# Mutations in an antibody Fv against an EF-hand domain-containing protein

The target is an EF-hand domain-containing protein from Pentapetalae.

Target sequence: MFQRFDRDRNGSIDSSELGQALNSLGFCVSRVIVNLLISKFNKSGGRCSLQYDSFIECCLTVRGLTETFNAKAQGGKATFGCEEFLMNVLPFIIA

Starting Fv, numbered sequentially along each chain: VH: EVQLQQSGPELVKPGASVKVSCKASGYTSSRYLMYWVKQNHGESLEWIAYIISRSDLPFYNQKFQGKATVTLDKSSSTAFMHLNSLTSEDSAVYYCARGLQTLEFWGQGTLVTVSA VL: QAVVTQESALTTSPGETVTLTCRSSTGAVTTLNYANWVQEKPDHLFSGLIGVTSERLPGVPARFSGSLTGDKAVLTITGAQTEDEAIYFCALFYMLLWVFGGGTKLTVL

This is the structural model for those sequences.
Amino acid sequence: MFQRFDRDRNGSIDSSELGQALNSLGFCVSRVIVNLLISKFNKSGGRCSLQYDSFIECCLTVRGLTETFNAKAQGGKATFGCEEFLMNVLPFIIA
Amino acid sequence: EVQLQQSGPELVKPGASVKVSCKASGYTSSRYLMYWVKQNHGESLEWIAYIISRSDLPFYNQKFQGKATVTLDKSSSTAFMHLNSLTSEDSAVYYCARGLQTLEFWGQGTLVTVSA
Amino acid sequence: QAVVTQESALTTSPGETVTLTCRSSTGAVTTLNYANWVQEKPDHLFSGLIGVTSERLPGVPARFSGSLTGDKAVLTITGAQTEDEAIYFCALFYMLLWVFGGGTKLTVL
Repeated sequence: MFQRFDRDRNGSIDSSELGQALNSLGFCVSRVIVNLLISKFNKSGGRCSLQYDSFIECCLTVRGLTETFNAKAQGGKATFGCEEFLMNVLPFIIA
Repeated sequence: EVQLQQSGPELVKPGASVKVSCKASGYTSSRYLMYWVKQNHGESLEWIAYIISRSDLPFYNQKFQGKATVTLDKSSSTAFMHLNSLTSEDSAVYYCARGLQTLEFWGQGTLVTVSA
Repeated sequence: QAVVTQESALTTSPGETVTLTCRSSTGAVTTLNYANWVQEKPDHLFSGLIGVTSERLPGVPARFSGSLTGDKAVLTITGAQTEDEAIYFCALFYMLLWVFGGGTKLTVL
């Protein structure tokens, strides 16, 4: 029996779909990180999915943080001073 | 039903700036993205930017970074796109469009003509 | 950069079923590309038809449907009408960007 039904009609993104989207953007993050992201960006409360605007905000945040990290990273690790770290991270948290 | 009303046509000289407005009226969701699109010579469409209504977070097509700046004024239900340092290549019709993950509602277009 | 490809022109007759396609140079179109179909009628009158691959937007006639078929997003007009003569653009979300196809000019004779 072939399923021709498309379940994601309202544009809501579950953890599997967020993981796929982040992977296609080049961010190979663990399931733990994906679930944390859903928890943090779910502005509708209590759901295990993100609406499109929250999904975009999530992707842009991950991209911004990753670019900040990669700008200083060598061998997959980066060193930050405390104030430097806060200055690089706070724009993505406070907004 | 949402209706998007854009500002009128602009005729400007090279090097000038323009600010295109897009006012929303009618019953509308508080959660949306506003999209800006350029139509060259009535043919191809290029996406310029979107801005997320809830966070005021814009994202730009790389081609238009430095050229375009998009903002929202939620109190007046009006979106703005500012284009700077205009050249003849910027002459086009510019549209706003609105939806959450959709390009559902479109403005009527704003003709920008850059002429020496 | 992704390139989105559509047929340049198609001709159909009233009552016929016509299918417009939308391909991505980066691979198969999926639901994560949030395929949108937009209609441009004369005098630059744009309106959304389909979003999120298959969601018919409010007020859009039931003869318009969207789907994924093979590697492509597809717009199907079942029982085309003369007022459906227009240019149809698809737009795909890719890498946080939106990319428009070149548009398909549909003629209904």

All structures and changes in binding described here are computed predictions, not measurements.

## Heavy-chain Q101H and light-chain S54D

The predicted effect of Q101H with S54D is negative. In the starting design, heavy-chain Q101 in CDR-H3 hydrogen-bonds to the backbone of target N10 and rests against G11 and Y52, while light-chain S54 in CDR-L2 grazes target D6. The mutant cannot be placed reliably, so its contacts are unknown, but an aspartate near D6 could be repelled.

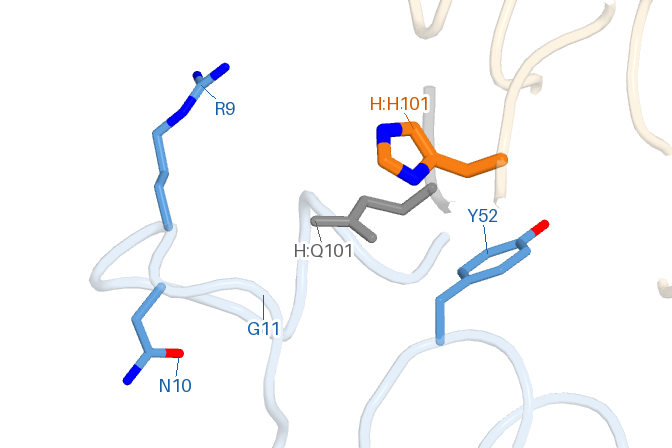
Heavy-chain Q101H, with the old side chain gray, the new one orange, and target R9, N10, G11 and Y52 blue. Only one of the repeated predictions is pictured each time, with dashes for its possible hydrogen bonds; a bond that most other predictions lack is treated as absent in the text.

## Heavy-chain L57Q and light-chain Y34F

With L57Q and Y34F, the modelled interface is essentially unchanged, and neither is kept. Heavy-chain Q57 in CDR-H2 meets target L60 as the leucine does, although light-chain L96 loses that contact. Light-chain F34 in CDR-L1 retains target I13, Y52 and F55, suggesting that the tyrosine hydroxyl is dispensable.

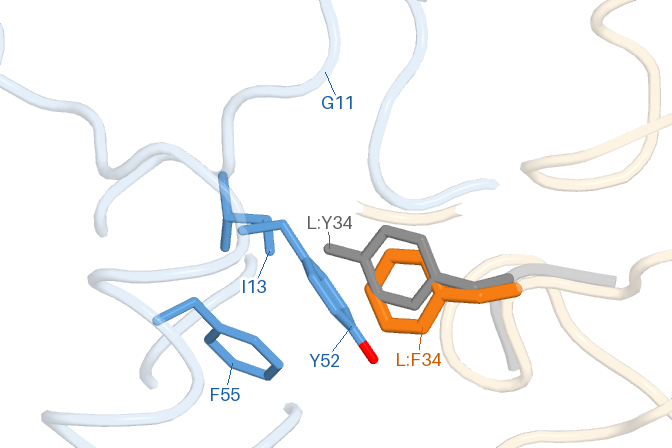
Light-chain Y34F beside target G11, I13, Y52 and F55.

## Heavy-chain R31L and Y50F, light-chain Y34H

The modelled interface deteriorates under R31L, Y50F and Y34H. Heavy-chain R31 in CDR-H1 forms a salt bridge with target D53 and hydrogen bonds with Q51 and S54, which a leucine side chain cannot supply. Heavy-chain Y50 lies against target I56, and histidine puts a more polar ring at light-chain 34. With no dependable pose, any of these changes could be responsible.

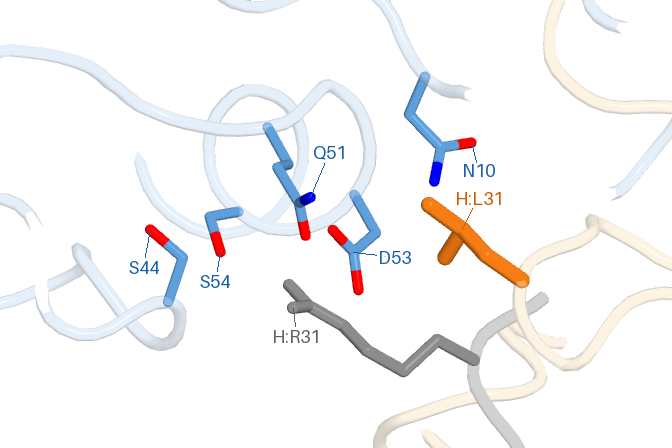
Heavy-chain R31L near target Q51, D53 and S54.

## Light-chain Y34H and F93Y

Pairing Y34H with F93Y has a negative predicted effect and leaves the pose uncertain. Light-chain F93 in CDR-L3 originally sits against target I56. Both mutations add polarity opposite hydrophobic target side chains, which may be the cost.

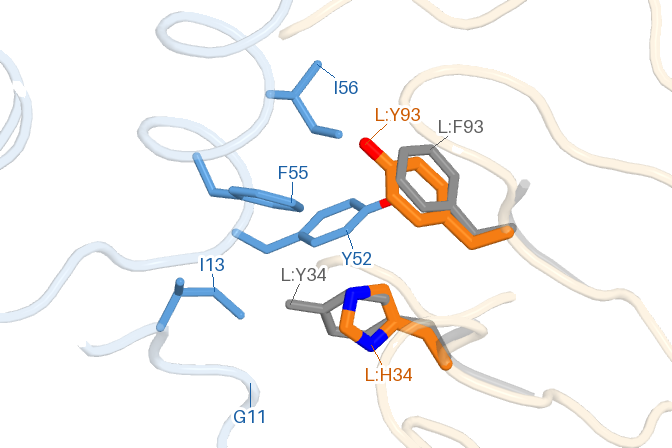
Light-chain Y34H and F93Y overlaid on the earlier pose, with target I13, Y52, F55 and I56.

## Heavy-chain R54M and Q101K

For R54M with Q101K, the predicted effect is negative. Heavy-chain R54 in CDR-H2 forms salt bridges with target D53 and E57, hydrogen-bonds to target S54 and touches K43. The new contacts are unresolved, but methionine cannot pair with those acids. Lysine at heavy-chain 101 may also suit the surface around target Y52 poorly.

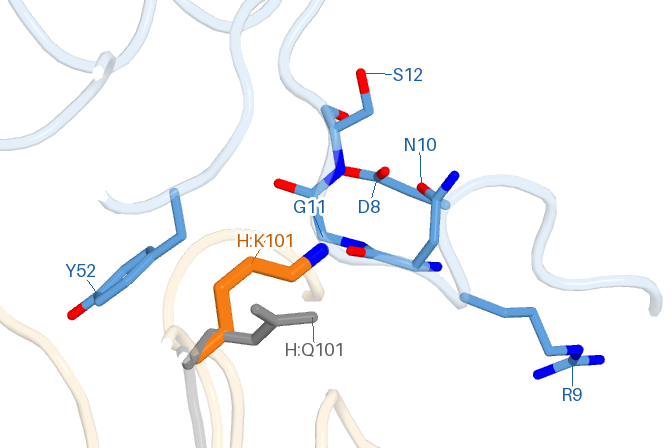
Heavy-chain Q101K overlaid on the earlier pose, near target R9, N10, G11 and Y52.

## Heavy-chain R31N and Y50N, light-chain S54R

R31N, Y50N and S54R together make the modelled interface deteriorate, and no trustworthy pose emerges. The heavy-chain asparagines remove the charge facing target D53 and the ring covering target I56, both plausible losses. Light-chain R54 might attract target D6, but any benefit is hidden in the combination.

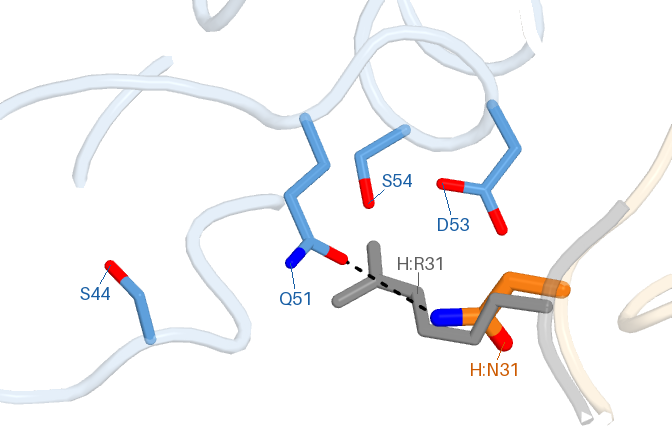
Heavy-chain R31N with target S44, Q51, D53 and S54.

## Heavy-chain L57N and light-chain F93L

The mutant carrying L57N and F93L shows a negative predicted effect. Its placement is unclear, but the short, polar asparagine may cover target L60 poorly, and leucine may not replace the ring against target I56.

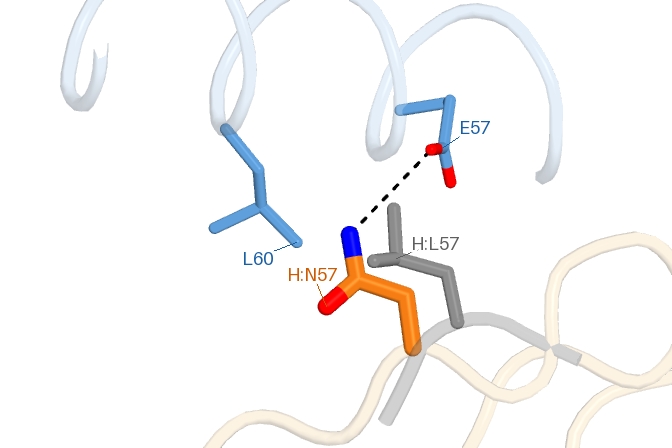
Heavy-chain L57N beside target E57 and L60.

## Heavy-chain L100K, light-chain L96Y and W98H

When L100K, L96Y and W98H are combined, the modelled interface deteriorates. Heavy-chain L100 originally contacts target D53. In CDR-L3, light-chain L96 nestles among target L25, C59 and L60, and light-chain W98 brushes target Y52. Tyrosine may be too bulky for the leucine's niche, though no reliable pose is available to check.

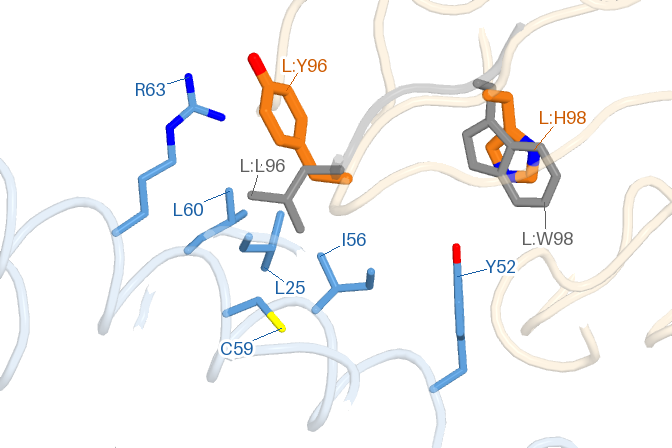
Light-chain L96Y and W98H overlaid on the earlier pose, with target L25, Y52, C59 and L60.

## Heavy-chain L33H and I52M

The predicted effect is negative for L33H plus I52M. Heavy-chain L33 in CDR-H1 lies against target Y52 and D53, and heavy-chain I52 in CDR-H2 against target I56 and E57. The mutant's contacts are uncertain, but a polar ring and a flexible methionine may fit less snugly than these branched side chains.

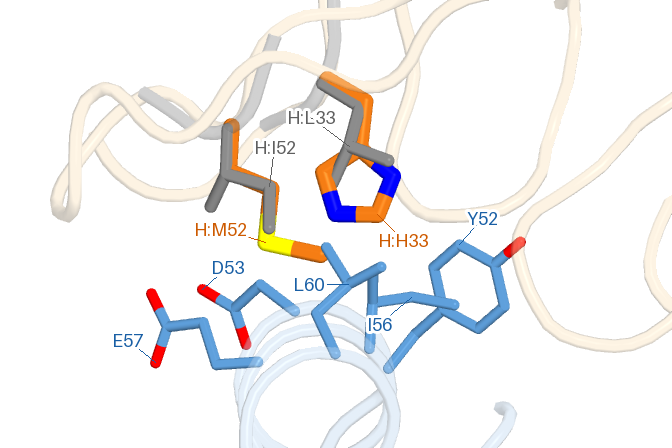
Heavy-chain L33H and I52M overlaid on the earlier pose, facing target Y52, D53, I56 and E57.

## Heavy-chain Y35D and F59W, light-chain S54E

Y35D, F59W and S54E give a negative predicted effect, without a settled pose. Heavy-chain Y35 only skims target Y52, whereas heavy-chain F59 leans on target L60 and R63. Possible causes are a partly buried aspartate, crowding by tryptophan, or repulsion between light-chain E54 and target D6.

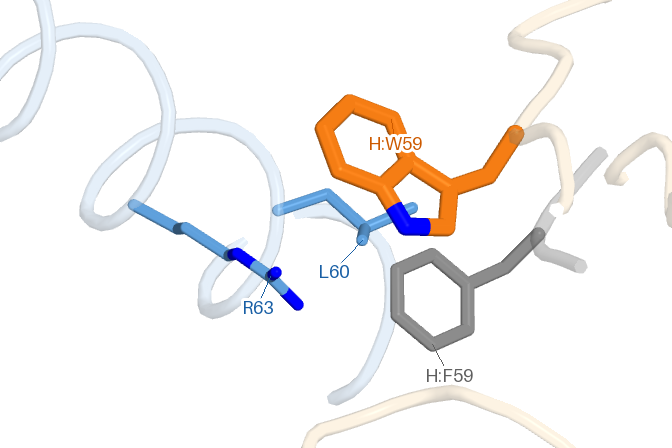
Heavy-chain F59W next to target L60 and R63.

## Heavy-chain L100R and L103P, light-chain E55K

The modelled interface deteriorates with L100R, L103P and E55K, so the starting design remains the running best. There, heavy-chain L100 meets target D53, heavy-chain L103 has no persistent target contact, and light-chain E55 lightly touches target R9 and N10. The mutant's pose is unresolved. Arginine may fit poorly despite the nearby acid, proline may distort CDR-H3, or lysine may repel target R9.

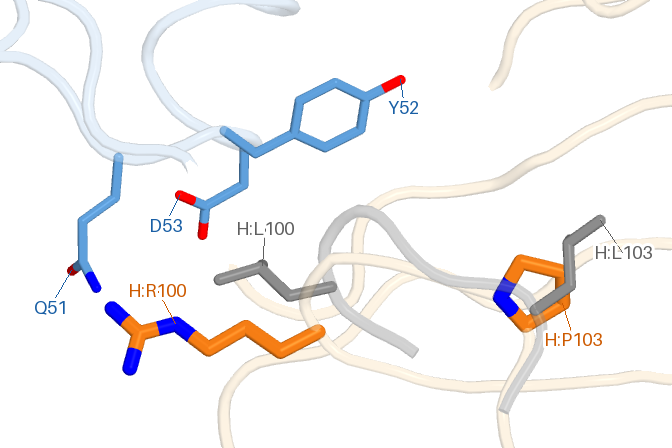
Heavy-chain L100R and L103P overlaid on the earlier pose, with target Q51, Y52 and D53.

## Heavy-chain Q101P and light-chain Y34F

With Q101P and Y34F, the modelled interface improves, and this mutant becomes the running best. Heavy-chain P101 gives up target N10 and G11 but stays against Y52, while light-chain F34 keeps target I13, Y52 and F55. The pose shifts: heavy-chain L100 and light-chain V52 now reach target Y52, and heavy-chain L33 draws back from target Y52 and D53.

Since Y34F is neutral alongside heavy-chain L57Q, proline may drive the gain by shaping CDR-H3 around target Y52, but no mutant isolates it.

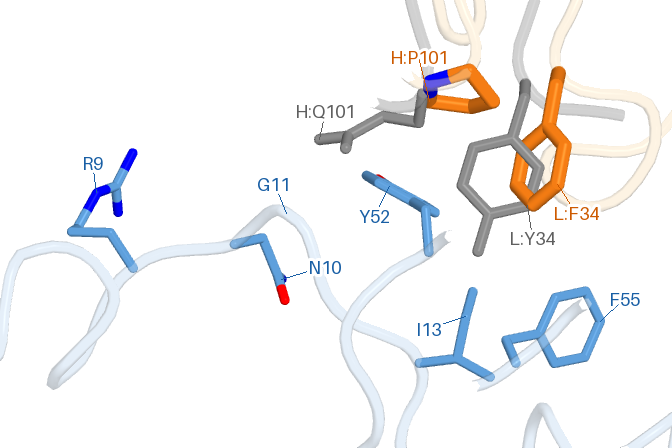
Light-chain Y34F and heavy-chain Q101P with target N10, G11, I13, Y52 and F55.

## Light-chain L32S and F34R

The predicted effect of L32S with F34R is strongly negative. In the running best, light-chain L32 touches target E17 and A21, and light-chain F34 sits among target I13, Y52 and F55. The mutant cannot be positioned with confidence. Serine probably leaves a gap, and arginine would push charge into a hydrophobic patch.

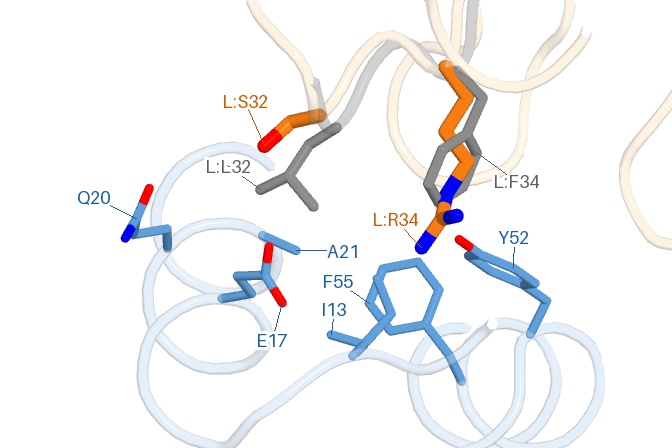
Light-chain L32S and F34R overlaid on the earlier pose, with target I13, E17, A21, Y52 and F55.

## Light-chain L32V and F93L

Under L32V and F93L, the modelled interface deteriorates sharply and the pose becomes unreliable. Both side chains stay hydrophobic but shrink, and valine may fall short of target E17 and A21. Light-chain F93 only grazes target F55 and I56 in the running best, so the contacts do not fully explain so large a loss.

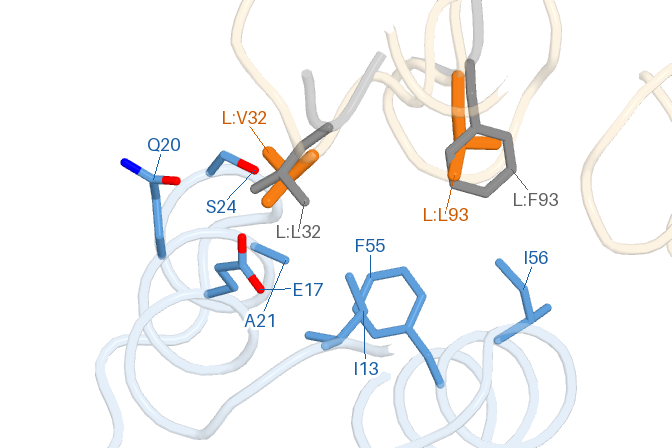
Light-chain L32V and F93L near target E17, A21, F55 and I56.

## Heavy-chain L57Q and P58T, light-chain L57H

Together, L57Q, P58T and L57H have a positive predicted effect, and all are carried forward. Heavy-chain Q57 contacts target E57 in place of L60, heavy-chain S55 settles against E57 too, and heavy-chain S29 gains a hydrogen bond to target D8. Neither heavy-chain 58 nor light-chain 57 touches the target consistently, before or after, so any contribution from them is probably indirect, perhaps through loop shape.

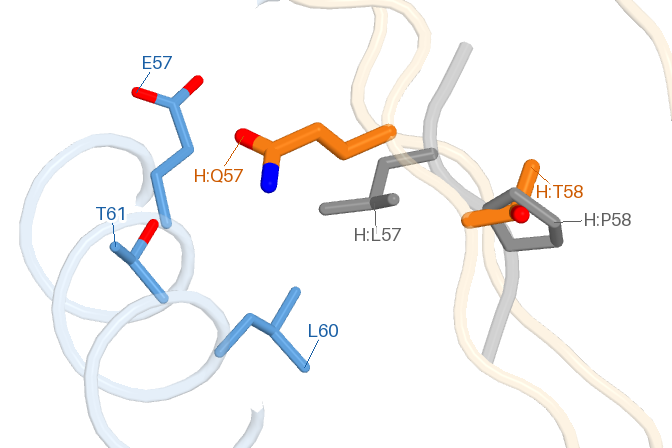
Heavy-chain L57Q and P58T with target E57, L60 and T61.

## Heavy-chain L33Y and light-chain F93R

L33Y with F93R produces a large negative predicted effect. In the running best, heavy-chain L33 just reaches target D53 and I56, and light-chain F93 rests on I56. The new contacts are undetermined, but tyrosine may crowd the interface, and a charged arginine is an unlikely partner for isoleucine.

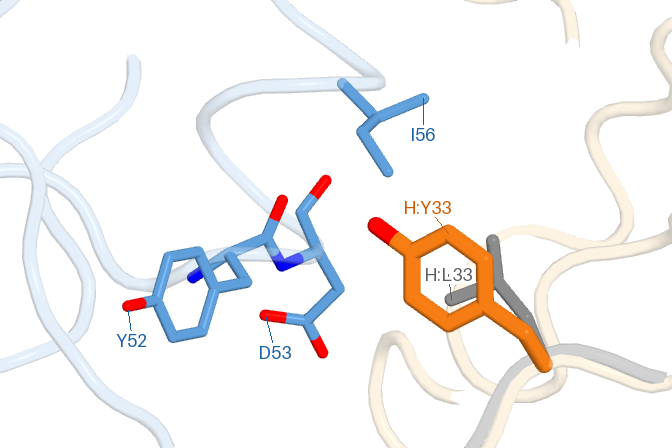
Heavy-chain L33Y overlaid on the earlier pose, beside target Y52, D53 and I56.

## Heavy-chain F59V and light-chain L97G

The modelled interface improves with F59V and L97G, and both join the running best. Heavy-chain V59 keeps target L60 but lets go of R63, while heavy-chain Q57 moves from target E57 to L60. Light-chain 97 in CDR-L3 makes no lasting target contact as either residue. The contacts offer no clear explanation, though smaller side chains may let the loops settle more comfortably.

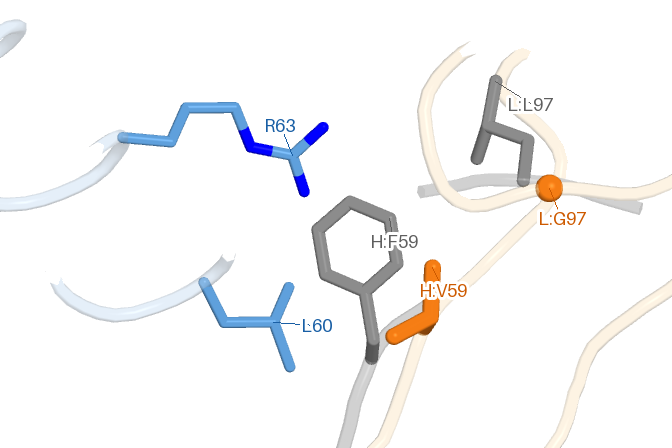
Heavy-chain F59V and light-chain L97G with target L60 and R63.

## The final design and what the predictions favor

The best design overall carries heavy-chain L57Q, P58T, F59V and Q101P with light-chain Y34F, L57H and L97G. Its predicted binding is far better than that of the starting design, and its interface is modelled with moderate confidence.

Final sequence: VH: EVQLQQSGPELVKPGASVKVSCKASGYTSSRYLMYWVKQNHGESLEWIAYIISRSDQTVYNQKFQGKATVTLDKSSSTAFMHLNSLTSEDSAVYYCARGLPTLEFWGQGTLVTVSA VL: QAVVTQESALTTSPGETVTLTCRSSTGAVTTLNFANWVQEKPDHLFSGLIGVTSERHPGVPARFSGSLTGDKAVLTITGAQTEDEAIYFCALFYMLGWVFGGGTKLTVL

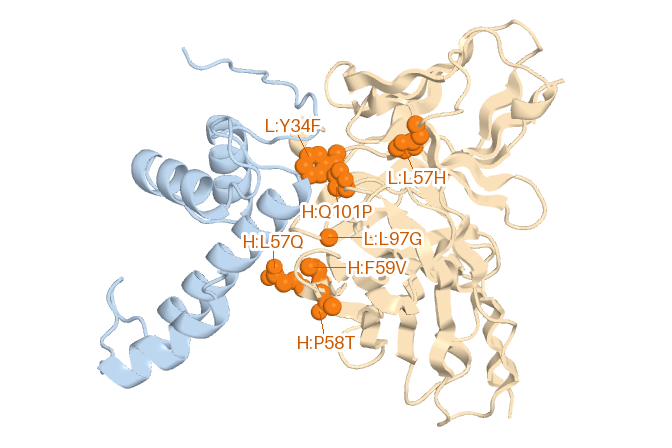
The whole final complex, with the target pale blue, the binder pale orange and side chains that differ from the start as orange spheres.

Every mutant combines mutations, so preferences at single positions are inferences. The predictions favor nonpolar cover around target Y52: phenylalanine at light-chain 34, which also reaches target I13 and F55, supported by light-chain V52 and heavy-chain L100 and P101. Target I56 suits the rings of heavy-chain Y50 and light-chain F93, together with branched heavy-chain I52. Light-chain L32 extends the cover to target A21, and light-chain M95 and L96 to target L25. Beside target L60, glutamine and valine suffice at heavy-chain 57 and 59.

For the acidic target residues D53 and E57, the predictions favor keeping the arginines at heavy-chain 31 and 54 and the hydrogen-bonding serine at heavy-chain 55. They argue against adding positive charge at heavy-chain 100 or 101, placing histidine or arginine at light-chain 34, replacing light-chain F93, shrinking light-chain L32, or introducing bulkier rings at heavy-chain 33 and 59 or light-chain 96.